# An antibody Fv against a RelE/ParE family toxin

The site on this type II toxin-antitoxin system RelE/ParE family toxin, from Bacillales, posed a problem of mixed chemistry. Across its helices and an adjoining strand, hydrophobic side chains lay among acidic and basic ones, so a binder had to cover nonpolar surface while accommodating both kinds of charge. Every structure and binding outcome described here was computed, with none measured by experiment.

Target sequence: MVKIKWSLPAVKDLEEKCTYIAQDSNEYARMFAQRIIETIESVAVFPLSGRVAPEMKNETIGEKIYSNYRIIYQINNENIEIVRIIHNARELSKLDQ

Starting Fv: VH: EVQLQESGAELMKPGASVKISCKATGYTSVVYKMEWIKQRPGHSLEWIGEIIIGLGWTYYNEKVKGKVTFTADASSNTAYMQLSSLTSEDSAVYYCARLTASSDYWGQGTTLTVSS VL: DIELTQSPATLSVTPGDSVSLSCRASQSLNNYLHWYQQKSHESPRLLIKYASTLNSGIPSRFSGSGSGTDFTLSINSVETEDFGVYFCQQNFGFVPTFGGGTKLDIK

Predicted complex (target, then binder):
Amino acid sequence: MVKIKWSLPAVKDLEEKCTYIAQDSNEYARMFAQRIIETIESVAVFPLSGRVAPEMKNETIGEKIYSNYRIIYQINNENIEIVRIIHNARELSKLDQ
Amino acid sequence: EVQLQESGAELMKPGASVKISCKATGYTSVVYKMEWIKQRPGHSLEWIGEIIIGLGWTYYNEKVKGKVTFTADASSNTAYMQLSSLTSEDSAVYYCARLTASSDYWGQGTTLTVSS
Amino acid sequence: DIELTQSPATLSVTPGDSVSLSCRASQSLNNYLHWYQQKSHESPRLLIKYASTLNSGIPSRFSGSGSGTDFTLSINSVETEDFGVYFCQQNFGFVPTFGGGTKLDIK
């Protein structure tokens, strides 16, 4: 399992999504966080198991889908870095900032 | 390789409090889940709850709410579980665990004995 | 909470026998059912994840099947190191729960 790094925007993305869900249900927020973390950890076992993010056209930037969310990650020599966690229809070009 | 090292066995009196530590080595992420699991002798495993390191987010089994508090120190990669107002029902082995999609990592267990 | 009922409570077998252990859930889990082994004085270890996926490093004599409410752990040709207690665990509901365990004893 390669090491997992989290960018600050990705940590904030997870916090914001979990906080939003928790307004309705703390239990569902916990389940969401659990499923996202599980999905990210599965990528660390098989970094090439995701697909190239279509709008980035860069083979070292992958994505994995969970529910209505895209987990965007960068493949490095000794780790993966979680770049963002965004809603499925959102374009990556707005995230480079 | 990830390893989880728990604090040593504890012999406590009723009414006391105890804090069990779980130090992670070998692999670290900024965000990860640490679970705590109780096992009384000859009984099954009982999920106590979890802390999401990096977020500070805790969730407790309702059956232990008010008994248990999770904390963590990210700089030392150490998670803590505090049990308060100990009774004989708290006598058990307590595990910390990291359960991932690919593998499972367990502490060696901390035996807590509460006797008068 | 989702209740998991394991049967039998104890299963006595001779090395070389093939066995099946049952786990029944009080509601559908889809495939969010996992199997653990615990030997005496040891921490649990994951055998099967998501009902049927063999965990890395686990011998192929172990297999899992089932979905929904009825799940089975199978051990083909039990070996002496397989004796211990087996637990099913669900993380479909809000509170993860474990079954009561099946003790696999040498006959």
């Amino acid at each position: 399992m390669v090491k997992i790094k989290w960018s600050l925007p990705a940590v904030k993305d997870l916090e914001e999504k979990c906080t939003y869900i928790a307004q309705d249900s703390n239990e569902y927020a916990r389940m969401f966080a659990q499923r996202i973390i599980e999905t990210i950890e599965s990528v660390a076992v098989f970094p090439l198991s995701g697909r190239v993010a279509p709008e980035m056209k860069n083979e070292t930037i992958g994505e994995k889908i969970y529910s209505n969310y895209r987990i965007i990650y960068q493949i490095n020599n000794e780790n993966i870095e979680i770049v963002r966690i965004i809603h499925n229809a959102r374009e990556l070009s707005k995230l480079d900032q | 390789e990830v390893q989880l090292q728990e604090s040593g066995a504890e012999l406590m009196k009723p009414g006391a409090s105890v804090k069990i530590s779980c130090k992670a080595t070998g692999y670290t992420s900024v965000v990860y889940k640490m679970e705590w699991i109780k096992q009384r002798p000859g009984h099954s495993l009982e999920w106590i709850g979890e802390i999401i390191i990096g977020l500070g987010w805790t969730y407790y089994n309702e059956k232990v709410k008010g008994k248990v508090t999770f904390t963590a120190d990210a700089s030392s990669n150490t998670a803590y579980m505090q049990l308060s107002s100990l009774t004989s029902e708290d006598s058990a082995v307590y595990y910390c665990a990291r359960l991932t999609a690919s593998s499972d990592y367990w502490g060696q267990g901390t035996t807590l004995t509460v006797s008068s | 909470d989702i209740e998991l009922t394991q049967s039998p409570a104890t299963l006595s077998v001779t090395p070389g026998d093939s066995v099946s252990l049952s786990c029944r859930a009080s509601q559908s889990l889809n495939n969010y059912l996992h199997w653990y082994q615990q030997k005496s004085h040891e921490s649990p270890r994951l055998l099967i994840k998501y009902a049927s996926t063999l965990n890395s490093g686990i011998p192929s004599r172990f297999s899992g099947s089932g979905s929904g409410t009825d799940f089975t752990l199978s051990i083909n040709s039990v070996e002496t190191e397989d004796f211990g207690v087996y637990f099913c665990q669900q993380n479909f509901g809000f509170v993860p729960t474990f079954g009561g365990g099946t003790k696999l004893d040498i006959k």

Numbering runs sequentially along each chain and follows no antibody scheme. Binder residues are marked VH or VL, and unmarked residues belong to the target. Each round was built on the baseline, the best design up to that point, and compared with it.

## The Leu14 helix and the Arg35–Glu38 pair

Round 1 changed VH leucine 55 to asparagine, and the Fv was predicted to bind about as well as before. This CDR-H2 residue had packed against Leu14, whereas the asparagine lay against Glu15. Other contacts shifted too, with VH Lys33 gaining a hydrogen bond to Gln34 but approaching the like-charged Arg30. The position appeared to tolerate a polar side chain, and the baseline stood.

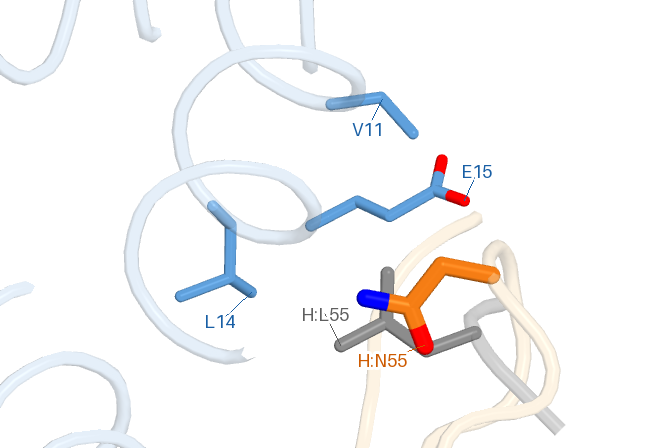
VH leucine 55 to asparagine beside Val11, Leu14 and Glu15, with the old side chain gray, the new one orange and target residues blue, as in all close-ups. Only one of the repeated predictions is pictured each time, with dashes for its possible hydrogen bonds; some don't hold up in repeat predictions, and the text doesn't count them.

In round 2, VL tyrosine 32 to arginine was likely beneficial for predicted binding. The CDR-L1 tyrosine had packed on Arg35. Arginine kept that packing and added a salt bridge to Glu38, which presumably outweighed its closeness to the positive charge of Arg35. Elsewhere, VL Asn91 lost its hydrogen bond to Glu38, and VH Thr28 formed a backbone hydrogen bond with Ile4. This design became the baseline.

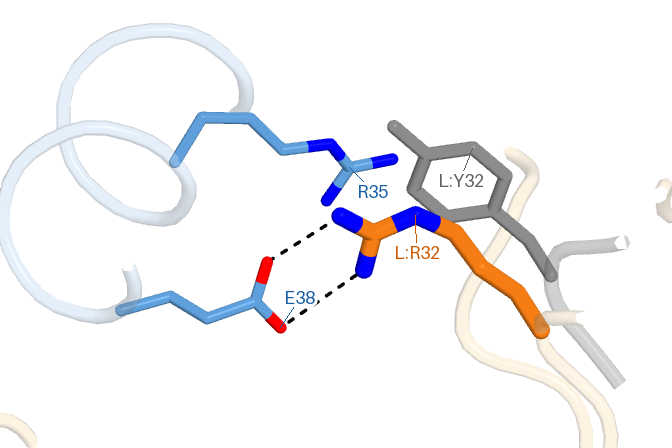
VL tyrosine 32 to arginine, shown with Arg35 and Glu38.

## Trp6 and the patch around Tyr28

Round 3 tried VH valine 31 to tyrosine, and the prediction, in a word, was worse. The CDR-H1 valine had rested on Trp6, and tyrosine reached both Trp6 and Val11. The contacts did not explain the loss, though a large polar ring may have fitted this hydrophobic spot poorly. Valine stayed.

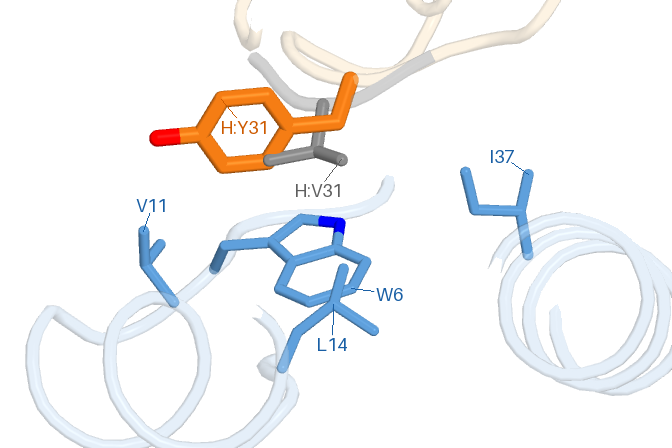
VH valine 31 to tyrosine among Trp6, Val11, Leu14 and Ile37.

With VL phenylalanine 94 to asparagine in round 4, the modelled Fv bound less well. The CDR-L3 ring had covered Glu27, Tyr28 and Met31. Asparagine kept the backbone hydrogen bond to Arg30 and both packed on and hydrogen-bonded to Glu27, but it left Tyr28 and Met31. The new polar contact apparently could not repay the lost hydrophobic packing, and the swap was dropped.

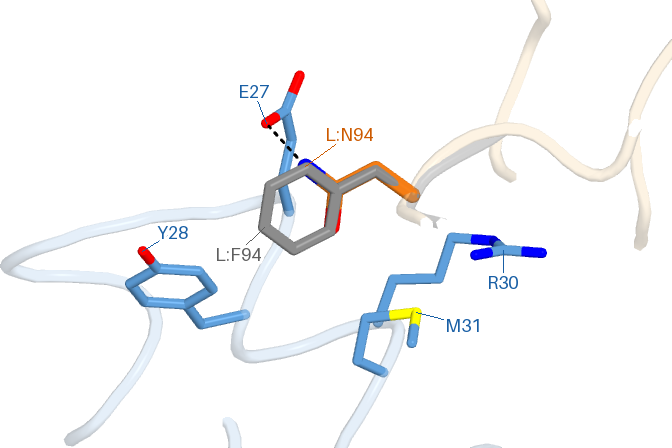
VL phenylalanine 94 to asparagine, with Glu27, Tyr28, Arg30 and Met31.

Round 5 paired VH valine 31 to isoleucine with VL proline 96 to glycine, a combination computed to be roughly neutral. Isoleucine packed on Trp6 as valine had, while glycine gave up the CDR-L3 proline's contact with Arg30. Either both swaps were mild or their effects cancelled. Neither was carried forward.

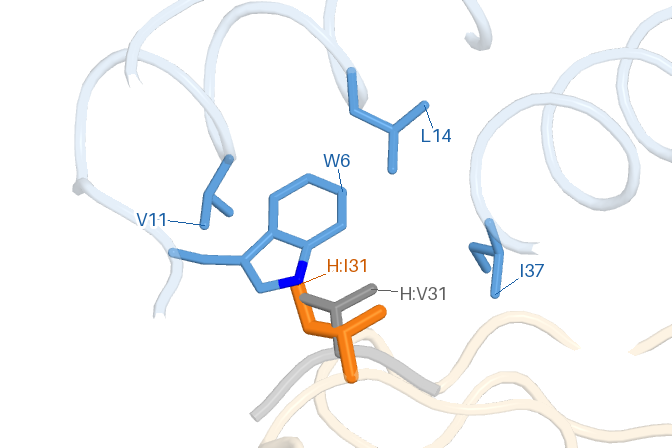
VH valine 31 to isoleucine, with Trp6, Val11, Leu14 and Ile37.

## The Gln34–Ile37 face and its flanks

Round 6 made the swap VH lysine 33 to leucine, and predicted binding was far better. The CDR-H1 lysine had held a positive charge close to Arg30, while leucine packed on Gln34 and Ile37. VH Glu35 also gained a salt bridge to Arg30, and VH Leu55 picked up Val11 and Glu15, although VH Trp57 left Leu14 and Glu15. The gain probably came from removing a repulsion and covering nonpolar surface in the same step. The baseline now carried VH Leu33 alongside VL Arg32.

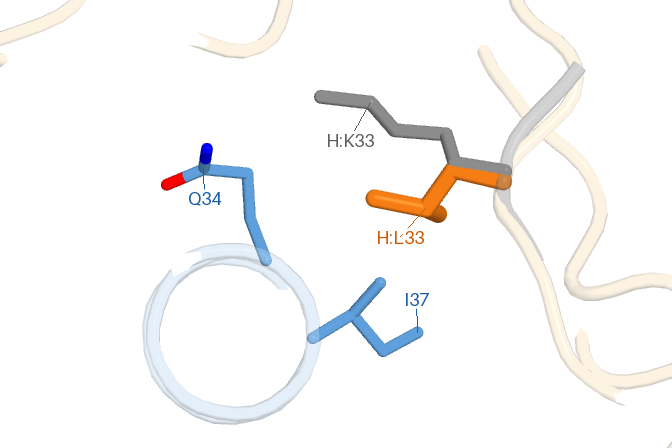
VH lysine 33 to leucine, facing Gln34 and Ile37.

In round 7, with VH leucine 55 to tryptophan and VH serine 102 to leucine in place, the Fv was expected to bind worse. The tryptophan touched Glu15 and Cys18 but abandoned Val11 and Leu14, and VH Trp57 lost its own contact with Cys18. In CDR-H3, the new leucine packed on Glu41 and Ser42, which serine had only grazed. The bulky indole may have displaced its neighbour, or the leucine may have suited its polar surroundings badly. The two effects could not be separated, and both swaps were discarded.

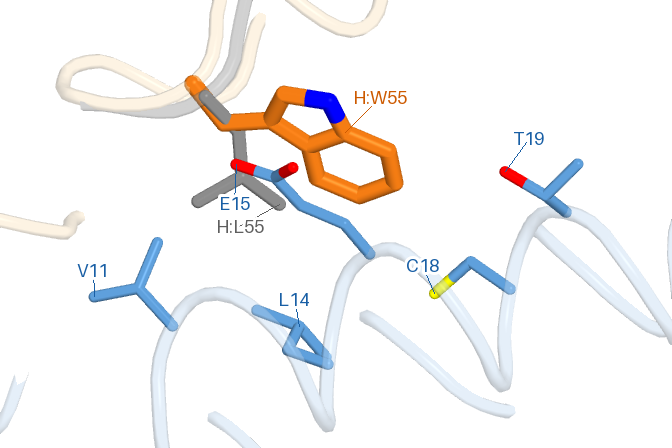
VH leucine 55 to tryptophan along Val11, Leu14, Glu15, Cys18 and Thr19.

In round 8, VH threonine 100 to leucine looked neutral for predicted binding. The CDR-H3 threonine had hydrogen-bonded to Glu41, and leucine found no lasting partner on the target. That bond therefore seemed to contribute little, perhaps because Glu41 also had a salt-bridge partner in VH Arg98. The baseline was unchanged.

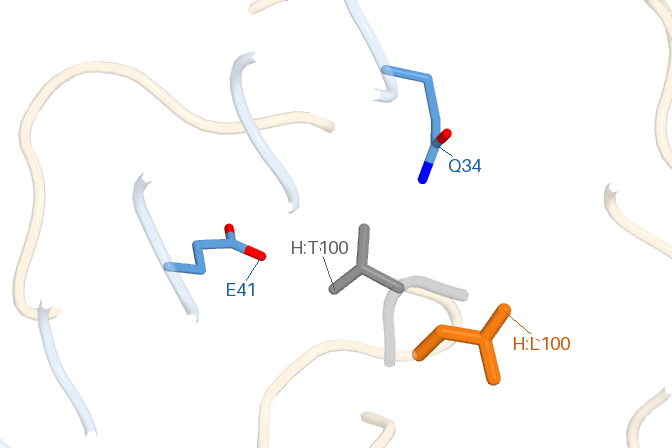
VH threonine 100 to leucine near Gln34 and Glu41.

Round 9 took VL asparagine 91 to tryptophan, and the computed verdict was far worse. The CDR-L3 asparagine had made a backbone hydrogen bond with Arg35. The variant could not be placed reliably on the target, so its contacts were unknown. One possibility was that an indole was simply too large so near the helix. Asparagine was retained.

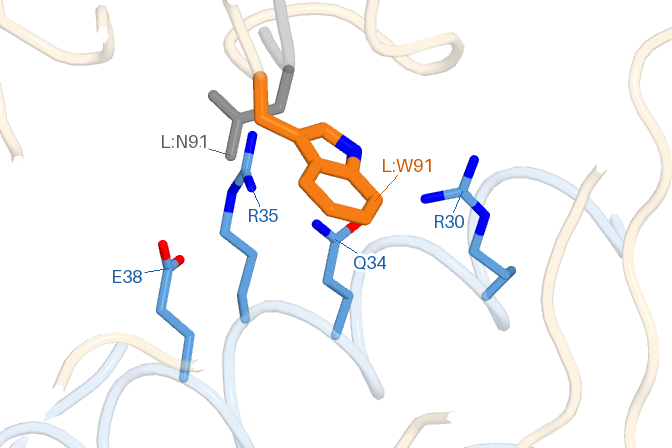
VL asparagine 91 to tryptophan, with Arg30, Gln34, Arg35 and Glu38.

## The strand from Lys3 to Trp6

Round 10 combined VH serine 29 to phenylalanine with VH valine 30 to threonine, and the Fv was predicted to bind much less well. In CDR-H1, the serine had packed on Ile4 and hydrogen-bonded to Trp6, and the valine had packed on Trp6. No trustworthy bound arrangement emerged for the variant. Added bulk at VH 29 or added polarity at VH 30 could each have disturbed the fit against the strand, and both swaps were set aside.

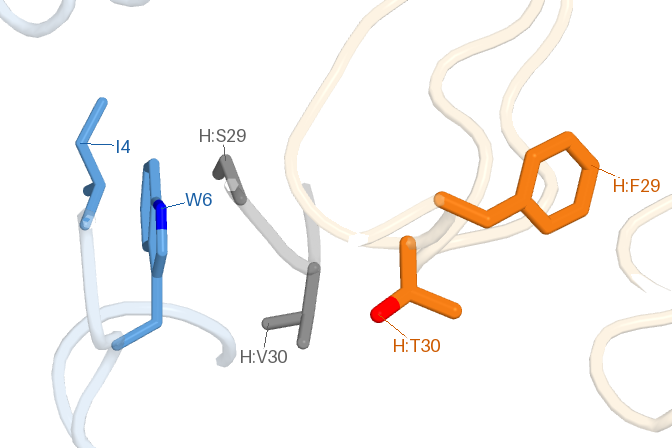
VH serine 29 to phenylalanine and VH valine 30 to threonine near Ile4 and Trp6, with the variant laid onto the earlier design's pose.

Round 11 introduced VH valine 30 to proline and VL phenylalanine 92 to glycine, which together were predicted to benefit binding. Proline kept the packing on Trp6. In CDR-L3, the phenylalanine's backbone hydrogen bond with Arg35 dwindled to a faint contact from glycine, while VL Asn91 gained a hydrogen bond to Arg30.

Along the strand, VH Tyr27 took over from VH Thr28, packing on Lys3 and bonding to the Ile4 backbone, and VH Ser29 lost its bond to Trp6. Proline may have stiffened one loop, or glycine relaxed the other, but neither swap was tested alone. Both entered the baseline.

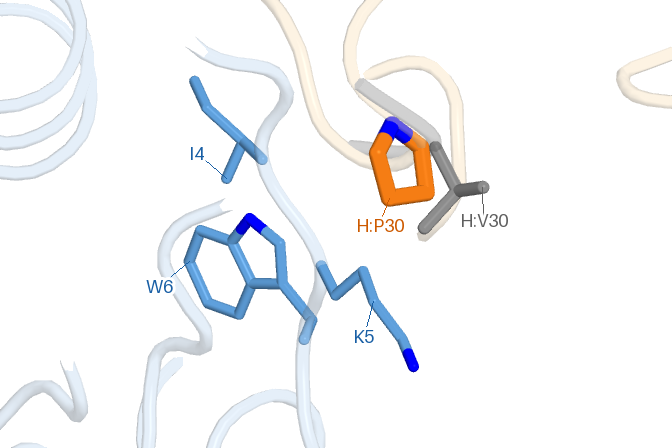
VH valine 30 to proline beside Ile4, Lys5 and Trp6.

## The helix from Arg30 to Glu38

Round 12 was the reversal VL arginine 32 to tyrosine, and the modelled result was worse. Tyrosine still packed on Arg35 and avoided the like-charge pairing, but the salt bridge to Glu38 was gone. VH Tyr27 also lost its strand contacts. In agreement with round 2, the bridge seemed worth the nearby repulsion, and arginine stayed.

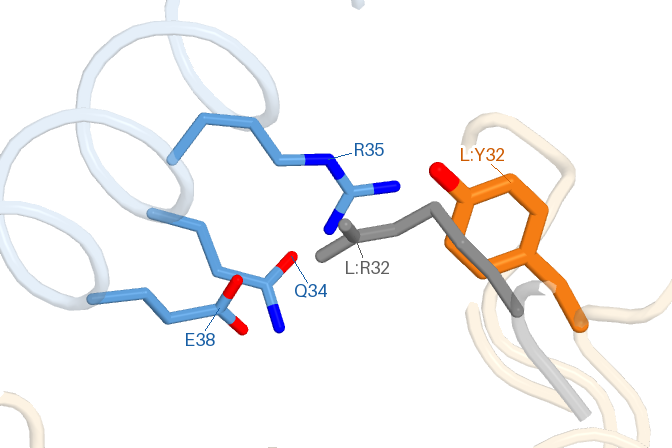
VL arginine 32 to tyrosine, with Gln34, Arg35 and Glu38.

With VL proline 96 to tryptophan in round 13, the Fv was expected to bind more weakly. Proline had packed on Arg30, whereas tryptophan lay against Gln34. VH Ile52 lost Ile37, which VH Val31 picked up, and VH Tyr27 again left the strand. Because glycine had been tolerated here within the round 5 pair, excess bulk seemed a likelier cause than the missing Arg30 contact. Proline was kept.

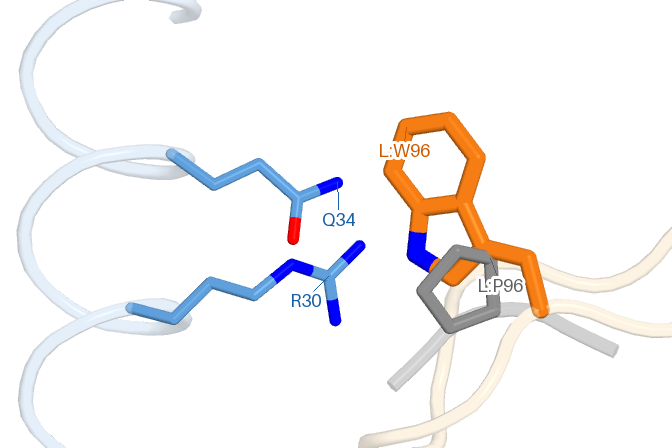
VL proline 96 to tryptophan near Arg30 and Gln34.

In round 14, VH leucine 33 to phenylalanine was computed to be detrimental. The ring kept Gln34 and Ile37 and added Ala33, but VH Ile52 lost Ile37, VH Trp57 lost Ala29 and VH Ser29 lost Ile4. Taken with round 6, this suggested that the position needed an uncharged side chain compact enough to leave its neighbours in place. Leucine remained.

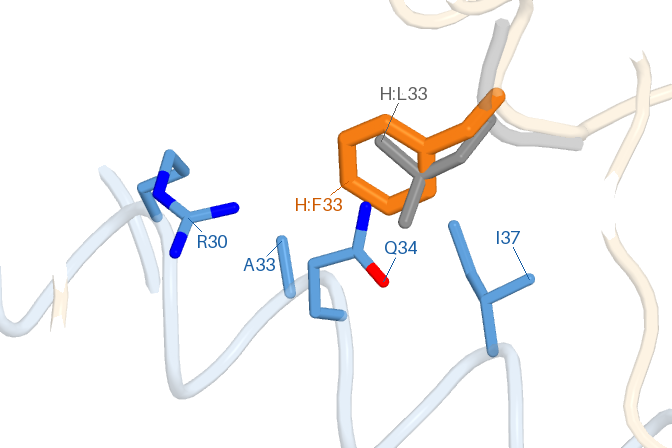
VH leucine 33 to phenylalanine, with Arg30, Ala33, Gln34 and Ile37.

Round 15 changed VH isoleucine 52 to phenylalanine, and the prediction came out worse. The CDR-H2 isoleucine had packed on Ile37, and the ring spread over Ala33 and Gln34 as well. VH Trp57 moved from Ala29 and Arg30 to Leu14, Glu15 and Ala33, while VH Leu55 lost Leu14. The wider reach apparently came at the expense of the rest of the loop, so the swap was not kept.

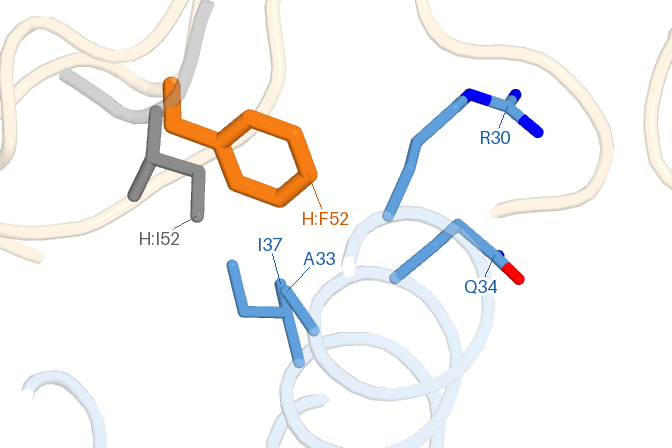
VH isoleucine 52 to phenylalanine, with Arg30, Ala33, Gln34 and Ile37.

With VL arginine 32 to glycine in round 16, the Fv was predicted to bind less well. Glycine made no stable contact, losing both the Arg35 packing and the Glu38 salt bridge. VH Tyr27 left the strand, and VH Thr100 stopped packing on Glu41. Like tyrosine, glycine removed the repulsion but could not pair with the acid, which again pointed to the bridge. The baseline held.

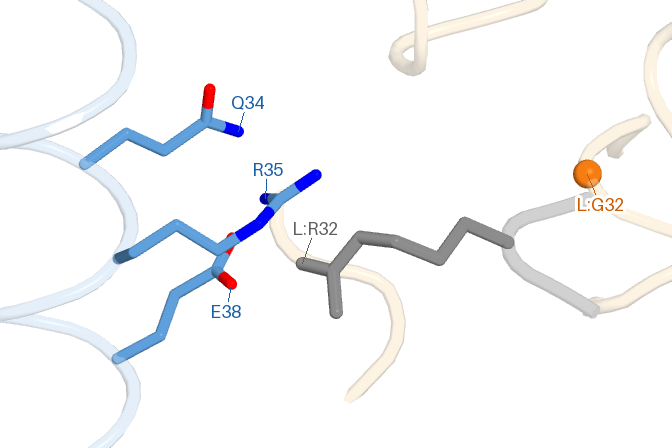
VL arginine 32 to glycine, with Gln34, Arg35 and Glu38.

## What the site asked of a binder

The best design overall was the one from round 11, carrying VH Pro30, VH Leu33, VL Arg32 and VL Gly92. It was predicted to bind far better than the starting Fv, and its interface was modelled with confidence.

Final Fv: VH: EVQLQESGAELMKPGASVKISCKATGYTSPVYLMEWIKQRPGHSLEWIGEIIIGLGWTYYNEKVKGKVTFTADASSNTAYMQLSSLTSEDSAVYYCARLTASSDYWGQGTTLTVSS VL: DIELTQSPATLSVTPGDSVSLSCRASQSLNNRLHWYQQKSHESPRLLIKYASTLNSGIPSRFSGSGSGTDFTLSINSVETEDFGVYFCQQNGGFVPTFGGGTKLDIK

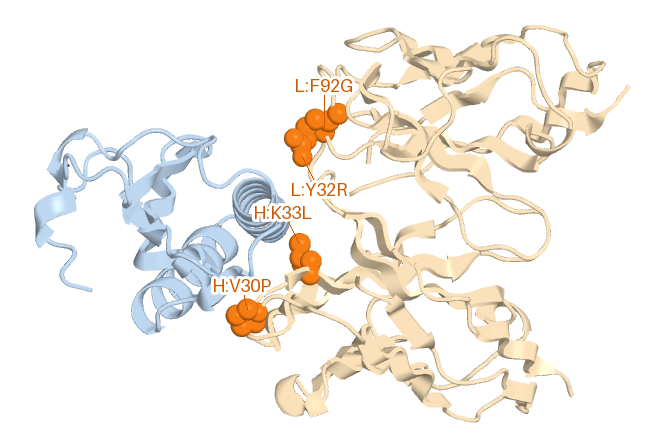
The final complex, with the target pale blue, the binder pale orange and the side chains that differ from the start as orange spheres.

The predictions favored compact aliphatic side chains over Ile37, namely leucine at VH 33 and isoleucine at VH 52. They favored small hydrophobic residues against Trp6, as at VH 30 and VH 31, and the aromatic ring of VL Phe94 over Tyr28 and Met31. Charges did best with an opposite partner in reach, as VL Arg32 had in Glu38. The salt bridges from VH Glu50 to Arg30 and from VH Arg98 to Glu41 fitted that pattern, though neither was tested. VL 91 did best as a small polar residue, while VH 55 accepted asparagine and VH 100 accepted leucine with little change.

The predictions disfavored a lysine at VH 33 beside Arg30, and any swap tried at VL 32 that gave up the Glu38 bridge. They also disfavored large rings at VH 31, VH 33, VH 52, VL 91 and VL 96, even where the ring touched more of the target.